The target was a DUF1569 domain-containing protein from Ferrovibrio sp.

Target sequence: MINRRGFTAGFVTLPWLLASNTARAAGTIRFASLAEARAALTRWQQGGNPPNSNPQAGPVTLHQMLHHCAQSLEYGLSGFPEMKPAWFRASIGPMAAQVFLWRGQLSHDLADPIPGAPEIPTSGDMAAAFARLFAGIDAFEAAVSRNAPLMPHFAYGAVAPADYARLQAFHIAQHMEPLSA

Starting minibinder sequence: MEEKEEELIERALDQLFKLAREIERLEKQLKKSGGGGSEEARELVREFQRLHAIFARFFLRFIRRREERRRR

Predicted complex (target, then binder):
């Protein structure tokens, strides 16, 4: 009679499947490391923004994507302005991180926008935006290489430094995907 | 095969995130209205925690099997 042990017939998820992004554009950009992400971003900067970018290809502009990803790296070093509730950070957050690490890419966007982060203009100084993201990547990688303490992620909670760097690389890949050709 | 299991895991995680967002939205509304009756929110959180525990145990077993095959 009562099978409410958190077990639901997955078939009521058909609208879910249709509503959840089933587009063919998912998941072709993958970075195993921040170094790979940095190299890809360097090629975008050198070859224009991006080589085949459509100004309306994604929900955010290249300028916004660069600053958004930089914010995530900076907050991992200095602390996030707002945190998910403790029950989230003790349960689904860490589990989601493990799923993403196992997949080698994110499947959900937990950080758009980052809670409590300042708004980012749709346009601005592109050279400064790239420089900010590169500086964030370099500072994060330096902290990981020193095994320096990193601040808990607003959703995942405490994350081992190497795993944290991988998750940041997955985050960059996720936001580059809609802007690529 | 393995891709279908991966899709099932992703959909289940998506359901848990959706429930978590609903709980957070309800908590914000209760604080805003001053209706200190968070019993409904606490009940939803407990139900979420129960569902999450079941899913997490299932997922950890699945991941452990995949890692053992990769290391062989």
């Amino acid at each position: 009679m009562i099978n409410r042990r958190g077990f639901t017939a997955g078939f009521v998820t058909l609208p879910w499947l249709l509503a959840s992004n089933t587009a063919r554009a998912a998941g072709t950009i993958r970075f195993a490391s921040l170094a790979e992400a940095r190299a890809a971003l360097t090629r975008w900067q050198q070859g224009g923004n991006p080589p085949n970018s459509n100004p309306q290809a994604g929900p955010v502009t290249l300028h916004q994507m660069l600053h958004h990803c930089a914010q995530s790296l900076e907050y991992g070093l200095s602390g996030f302005p707002e945190m998910k509730p403790a029950w989230f950070r003790a349960s689904i957050g860490p589990m989601a991180a493990q799923v993403f690490l196992w997949r080698g890419q994110l499947s959900h966007d937990l950080a758009d926008p980052i809670p409590g982060a300042p708004e980012i203009p749709t346009s601005g100084d592109m050279a400064a935006a790239f420089a900010r993201l590169f500086a964030g990547i370099d500072a994060f990688e330096a902290a990981v290489s020193r095994n320096a303490p990193l601040m808990p992620h607003f959703a995942y909670g405490a994350v081992a430094p190497a795993d944290y760097a991988r998750l940041q690389a997955f985050h960059i890949a996720q936001h580059m995907e809609p802007l690529s050709a | 095969m393995e891709e279908k299991e991966e899709e099932l895991i992703e959909r289940a995680l998506d359901q848990l995130f959706k429930l978590a967002r609903e709980i957070e939205r309800l908590e914000k509304q209760l604080k805003k209205s001053g209706g200190g009756g968070s019993e409904e929110a606490r009940e939803l959180v407990r139900e979420f925690q129960r569902l999450h525990a079941i899913f997490a145990r299932f997922f950890l077993r699945f991941i452990r099997r995949r890692e053992e095959r990769r290391r062989r």

All structures here were predicted, and every outcome was computed from them rather than measured.

The first variant, E10D, was predicted to be beneficial. Glu10, on the binder's first helix, had formed a salt bridge with target Arg103 and rested against Ser107. The shorter aspartate kept the salt bridge, hydrogen-bonded to Ser107 and touched target Ala23. The binder also shifted, bringing its Phe55 onto target Val99 and its Arg66 into a hydrogen bond with the backbone of target Trp102. The gain may have come from this new seating as much as from the aspartate itself. E10D became part of the parent sequence.

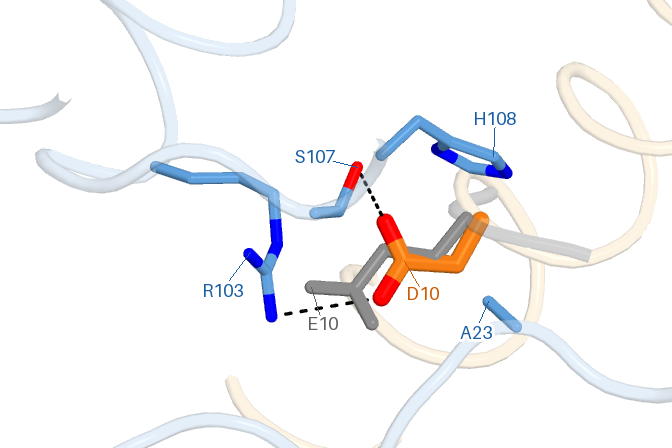
E10D with the old binder laid onto the new pose, showing the old side chain in gray, the new one in orange, and target Ala23, Arg103, Ser107 and His108 in blue. Throughout, dashed lines are the polar contacts of just the one model drawn; the discussion ignores those that don't recur across predictions.

With F17N, the modelled interface deteriorated sharply. Phe17, further along the first helix, had nestled among target Phe88, Ile92, Ala96, His108 and Leu110. The asparagine variant could not be placed on the target with any confidence, plausibly because a small polar amide is a poor cover for such a greasy patch. Phe17 stayed.

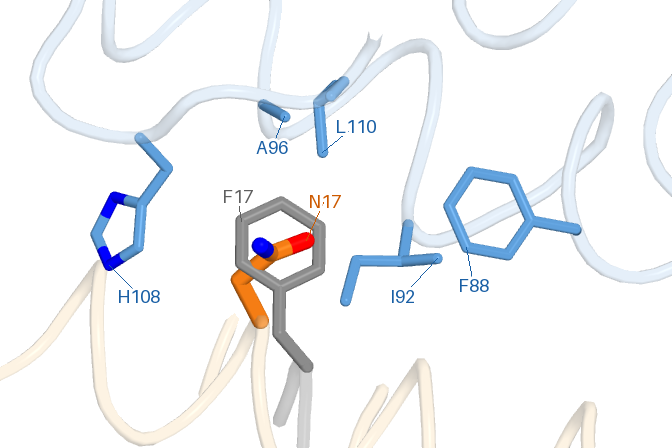
F17N laid onto the parent's pose, with target Phe88, Ile92, Ala96, His108 and Leu110.

E6Q was predicted to be deleterious. Near the start of the first helix, Glu6 had lain against target Trp102 and Arg103 and formed a salt bridge with the arginine. Glutamine, similar in size but uncharged, still touched both residues without that bridge, and binder Arg66 lost its hydrogen bond to the target backbone. The charge seemed to matter, and the mutation was dropped.

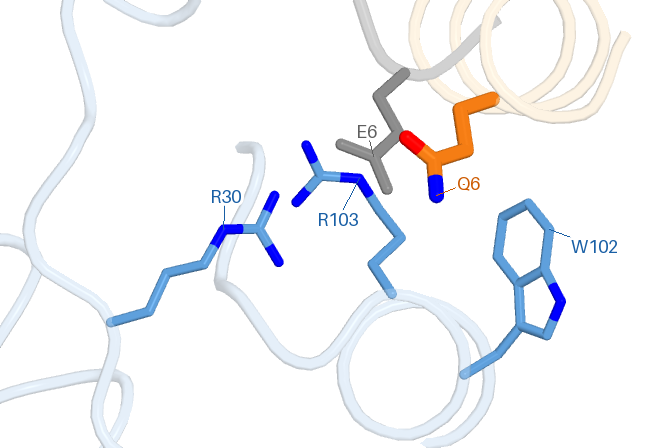
E6Q beside target Arg30, Trp102 and Arg103.

On the second helix, F59Y made the modelled interface worse. In the parent sequence, Phe59 sat against target Gln98, Val99 and Trp102, whereas tyrosine met Met95 in a shifted pose. Binder Glu6 lost its salt bridge, and Asp10 its hydrogen bond to target Ser107. The added hydroxyl may have been hard to accommodate where the plain ring had fitted, so phenylalanine remained.

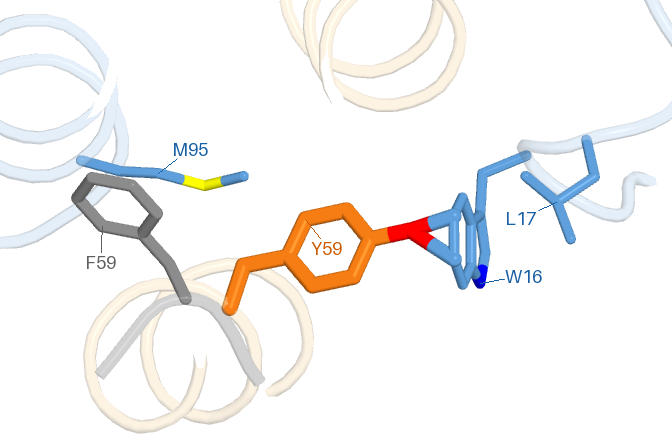
F59Y with the old binder laid onto the new pose, near target Trp16, Leu17 and Met95.

The modelled interface improved with D14A+R21D+F62L. On the first helix, alanine gave up most of the contact that Asp14 had made with target His108. Arg21 had had no steady partner, while Asp21 just reached target Lys84, an oppositely charged neighbor. On the second helix, Leu62 settled against target Trp102, which Phe62 had only grazed. As the pose adjusted, binder Leu16 picked up target Ile92 and binder Ile63 left Trp102.

Better charge matching and a closer fit at the tryptophan were both reasonable explanations, but no mutation was tested alone. All three were carried forward alongside E10D.

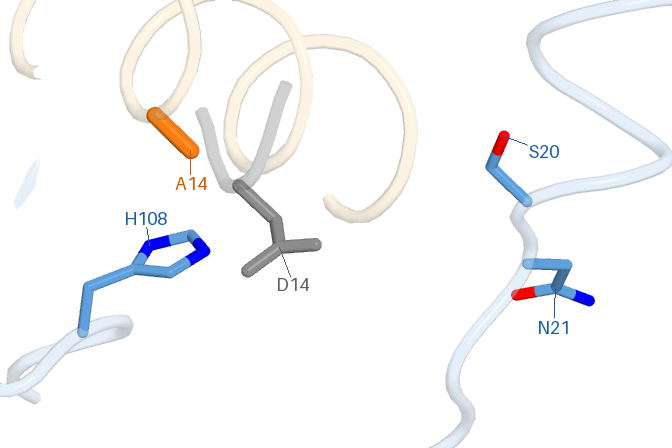
D14A with target Ser20, Asn21 and His108.

F59E was predicted to be strongly deleterious. It put a carboxylate in place of the ring that had covered target Gln98, Val99 and Trp102, and no reliable pose emerged. Burying a charge against largely nonpolar surface is costly, which probably added to the loss of packing. The parent sequence was unchanged.

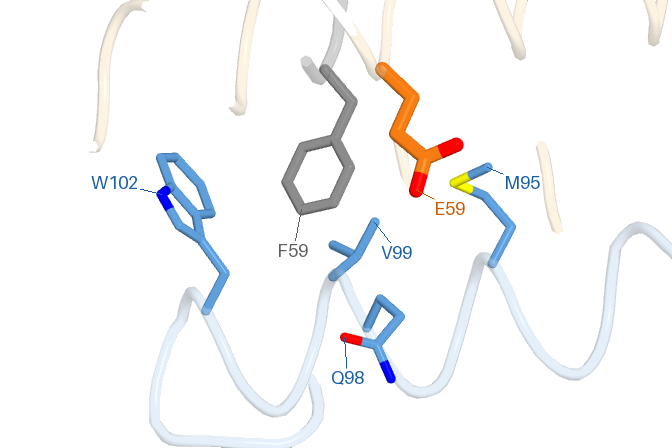
F59E laid onto the parent's pose, with target Met95, Gln98, Val99 and Trp102.

For F17L, the prediction was beneficial. Leucine preserved the contacts with target Phe88, Ile92 and Leu110, and traded Ala96 for His108 as the binder moved. Set beside the asparagine result, this suggested that position 17 needed a hydrophobic side chain but not necessarily an aromatic one, and that a branched shape suited the patch. F17L joined the parent sequence.

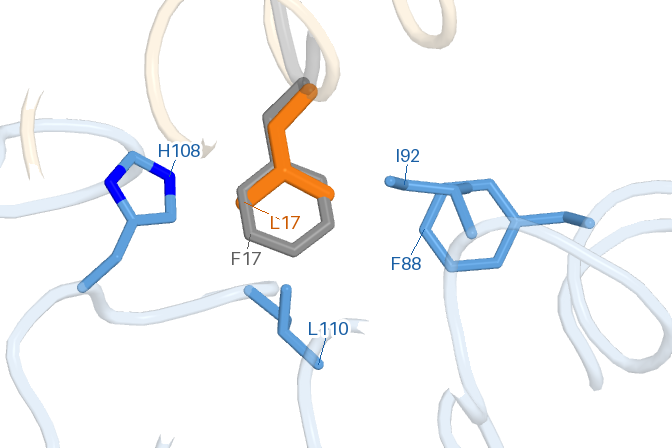
F17L with the old binder laid onto the new pose, among target Phe88, Ile92, His108 and Leu110.

F59N caused a large deterioration in the modelled interface. Like tyrosine, asparagine ended up on target Met95 instead of Gln98, Val99 and Trp102. Some contacts formed elsewhere, but binder Glu6 lost its salt bridge and binder Leu17 came away from target Ile92. A hydroxyl, a carboxylate and an amide had now each fared worse here, pointing to a preference for a nonpolar side chain. Phe59 was retained.

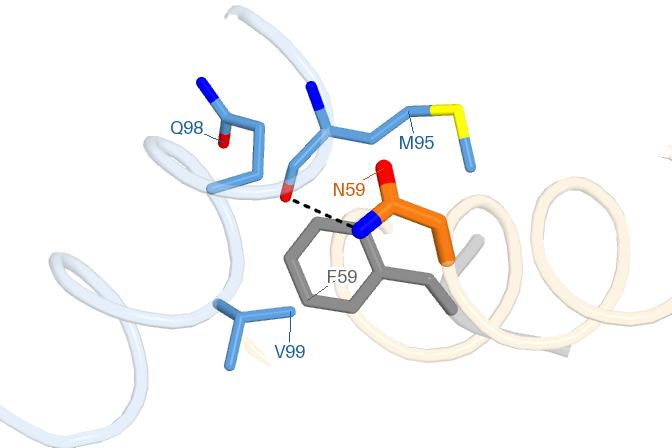
F59N with the old binder laid onto the new pose, beside target Met95, Gln98 and Val99.

K4E was predicted to be neutral. At this position early in the first helix, neither lysine nor glutamate made lasting contact with the target, which probably explained why a charge reversal was tolerated. The pose shifted and binder Ile63 regained target Trp102, but with no clear benefit the parent sequence kept Lys4.

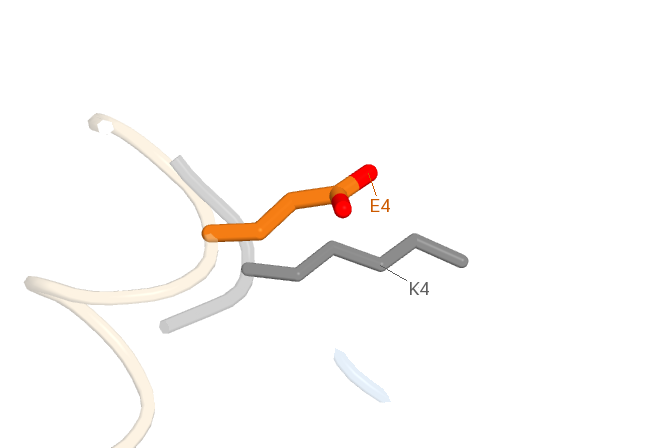
K4E with the old binder laid onto the new pose and no target residue near enough to draw.

The modelled interface deteriorated with F48Y. Phe48, on the second helix, had leaned on target Ile92. In the altered pose, tyrosine lacked that contact and merely brushed target Phe7. A hydroxyl may have been unwelcome beside the isoleucine, and the variant was set aside.

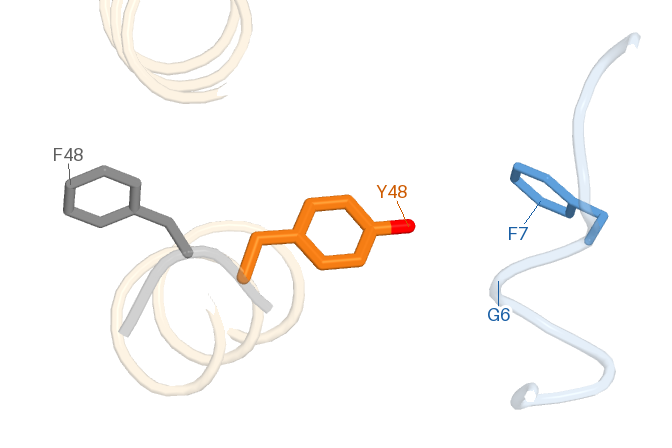
F48Y with the old binder laid onto the new pose, near target Gly6 and Phe7.

F55Y was predicted to be highly deleterious. From the middle of the second helix, Phe55 had covered target Met95 and Val99, whereas tyrosine found no stable partner. The disturbance ran along the helix: binder Phe48 left target Ile92, and binder Phe59 slipped from target Gln98 and Trp102 toward Met95. A polar tip apparently kept this face from seating as before, and the mutation was not kept.

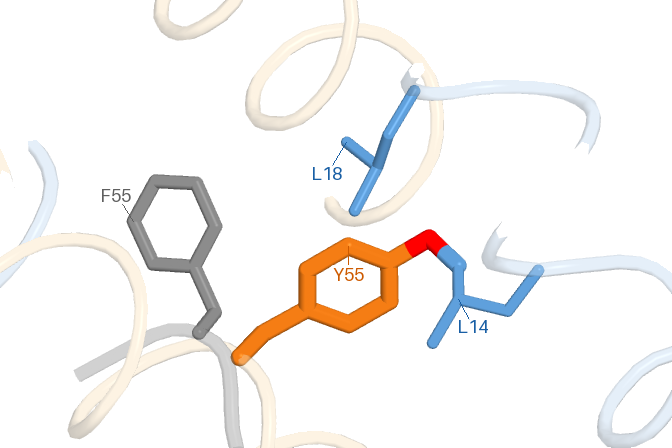
F55Y with the old binder laid onto the new pose, near target Leu14 and Leu18.

With R66F, the modelled interface became much worse. Arg66, late in the second helix, had both lain against target Trp102 and hydrogen-bonded to its backbone. Phenylalanine kept the packing, but its side chain could not donate that bond. The binder shifted, and its Leu16 and Phe48 both lost target Ile92. The hydrogen bond may have helped hold the helices in register, and Arg66 stayed.

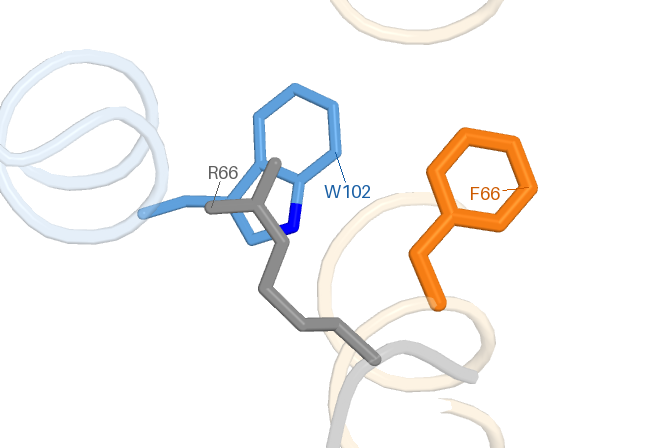
R66F with the old binder laid onto the new pose, beside target Trp102.

The prediction for F48M was strongly deleterious. Methionine did not take over the contact with target Ile92 or make any other persistent one, and binder Phe55 lifted off target Met95 and Val99. Hydrophobicity alone therefore seemed insufficient. Together with F48Y, this suggested a need for a rigid ring without a polar tip, and Phe48 was kept.

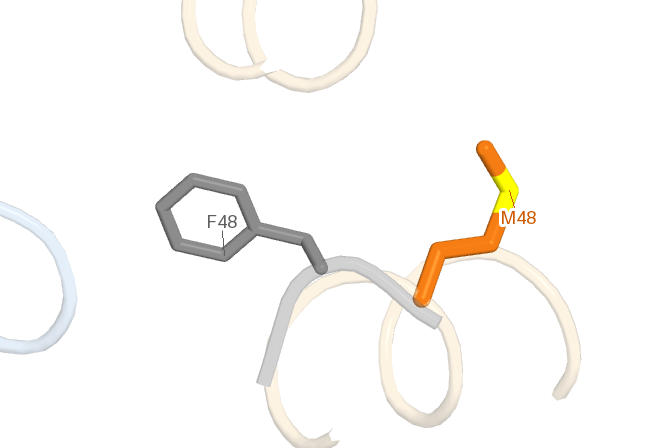
F48M with the old binder laid onto the new pose and no target residue within drawing range.

E6Q, tried again on the updated parent sequence, made the modelled interface deteriorate severely. Glutamine still touched target Trp102 but this time lost Arg103 altogether. Binder Asp10 also parted from target Ser107, and binder Leu62 from Trp102. Both attempts pointed to the salt bridge as an anchor, although the size of the penalty depended on the background. Glu6 remained.

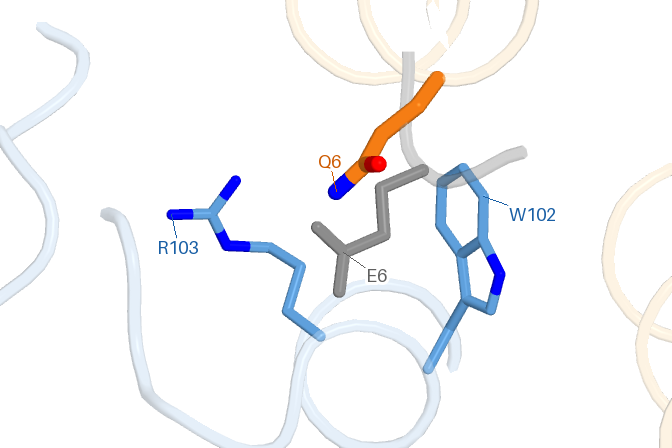
E6Q next to target Trp102 and Arg103.

L13D was predicted to be very deleterious. Leu13, on the first helix, had been tucked against target Ala96, Val99 and Phe100, and the aspartate variant yielded no trustworthy placement. Those nonpolar side chains offered nothing to compensate a buried charge, which was the likely cause. The mutation was discarded.

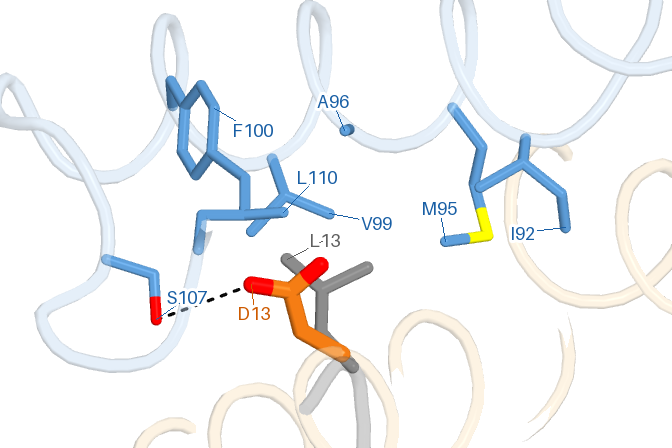
L13D with target Ile92, Met95, Ala96, Val99, Phe100, Ser107 and Leu110.

The best design overall was E10D+D14A+F17L+R21D+F62L, whose interface was confidently modelled and predicted to be far better than that of the starting binder.

Final sequence: MEEKEEELIDRALAQLLKLADEIERLEKQLKKSGGGGSEEARELVREFQRLHAIFARFFLRLIRRREERRRR

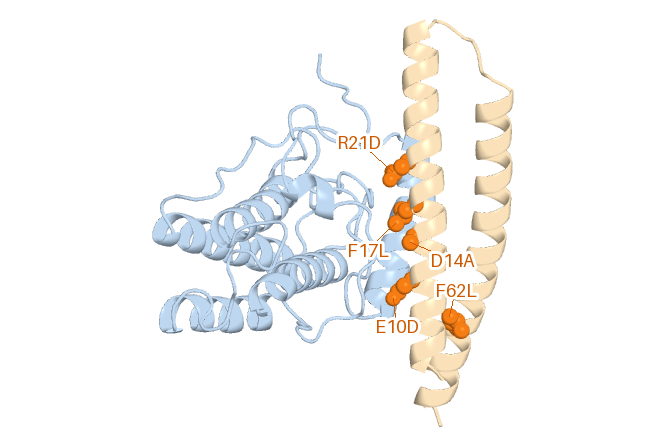
The whole final complex, with the target in pale blue, the binder in pale orange and the side chains that differ from the start as orange spheres.

The predictions favored a hydrophobic face spread over both binder helices, with polar anchors at its edges. On the first helix, that meant Leu13 against target Ala96, Val99 and Phe100, and leucine in preference to phenylalanine at position 17, against target Phe88, Ile92, His108 and Leu110. On the second, it meant phenylalanines at 48, 55 and 59, following the target helix from Ile92 through Met95 and Val99 to Trp102.

At one edge, the models preferred acidic residues at binder positions 6 and 10 for target Arg103, with the shorter aspartate at 10, and Arg66 for the backbone of target Trp102. At the other, binder Asp21 and Glu24 paired with target Lys84 in the final model, although Asp21, Ala14 and Leu62 were supported only as a group and Glu24 was never varied. The predictions argued against polar or charged groups in the hydrophobic face, even a tyrosine hydroxyl, and against methionine at 48, neutralizing Glu6, or giving up the Arg66 hydrogen bond for packing alone.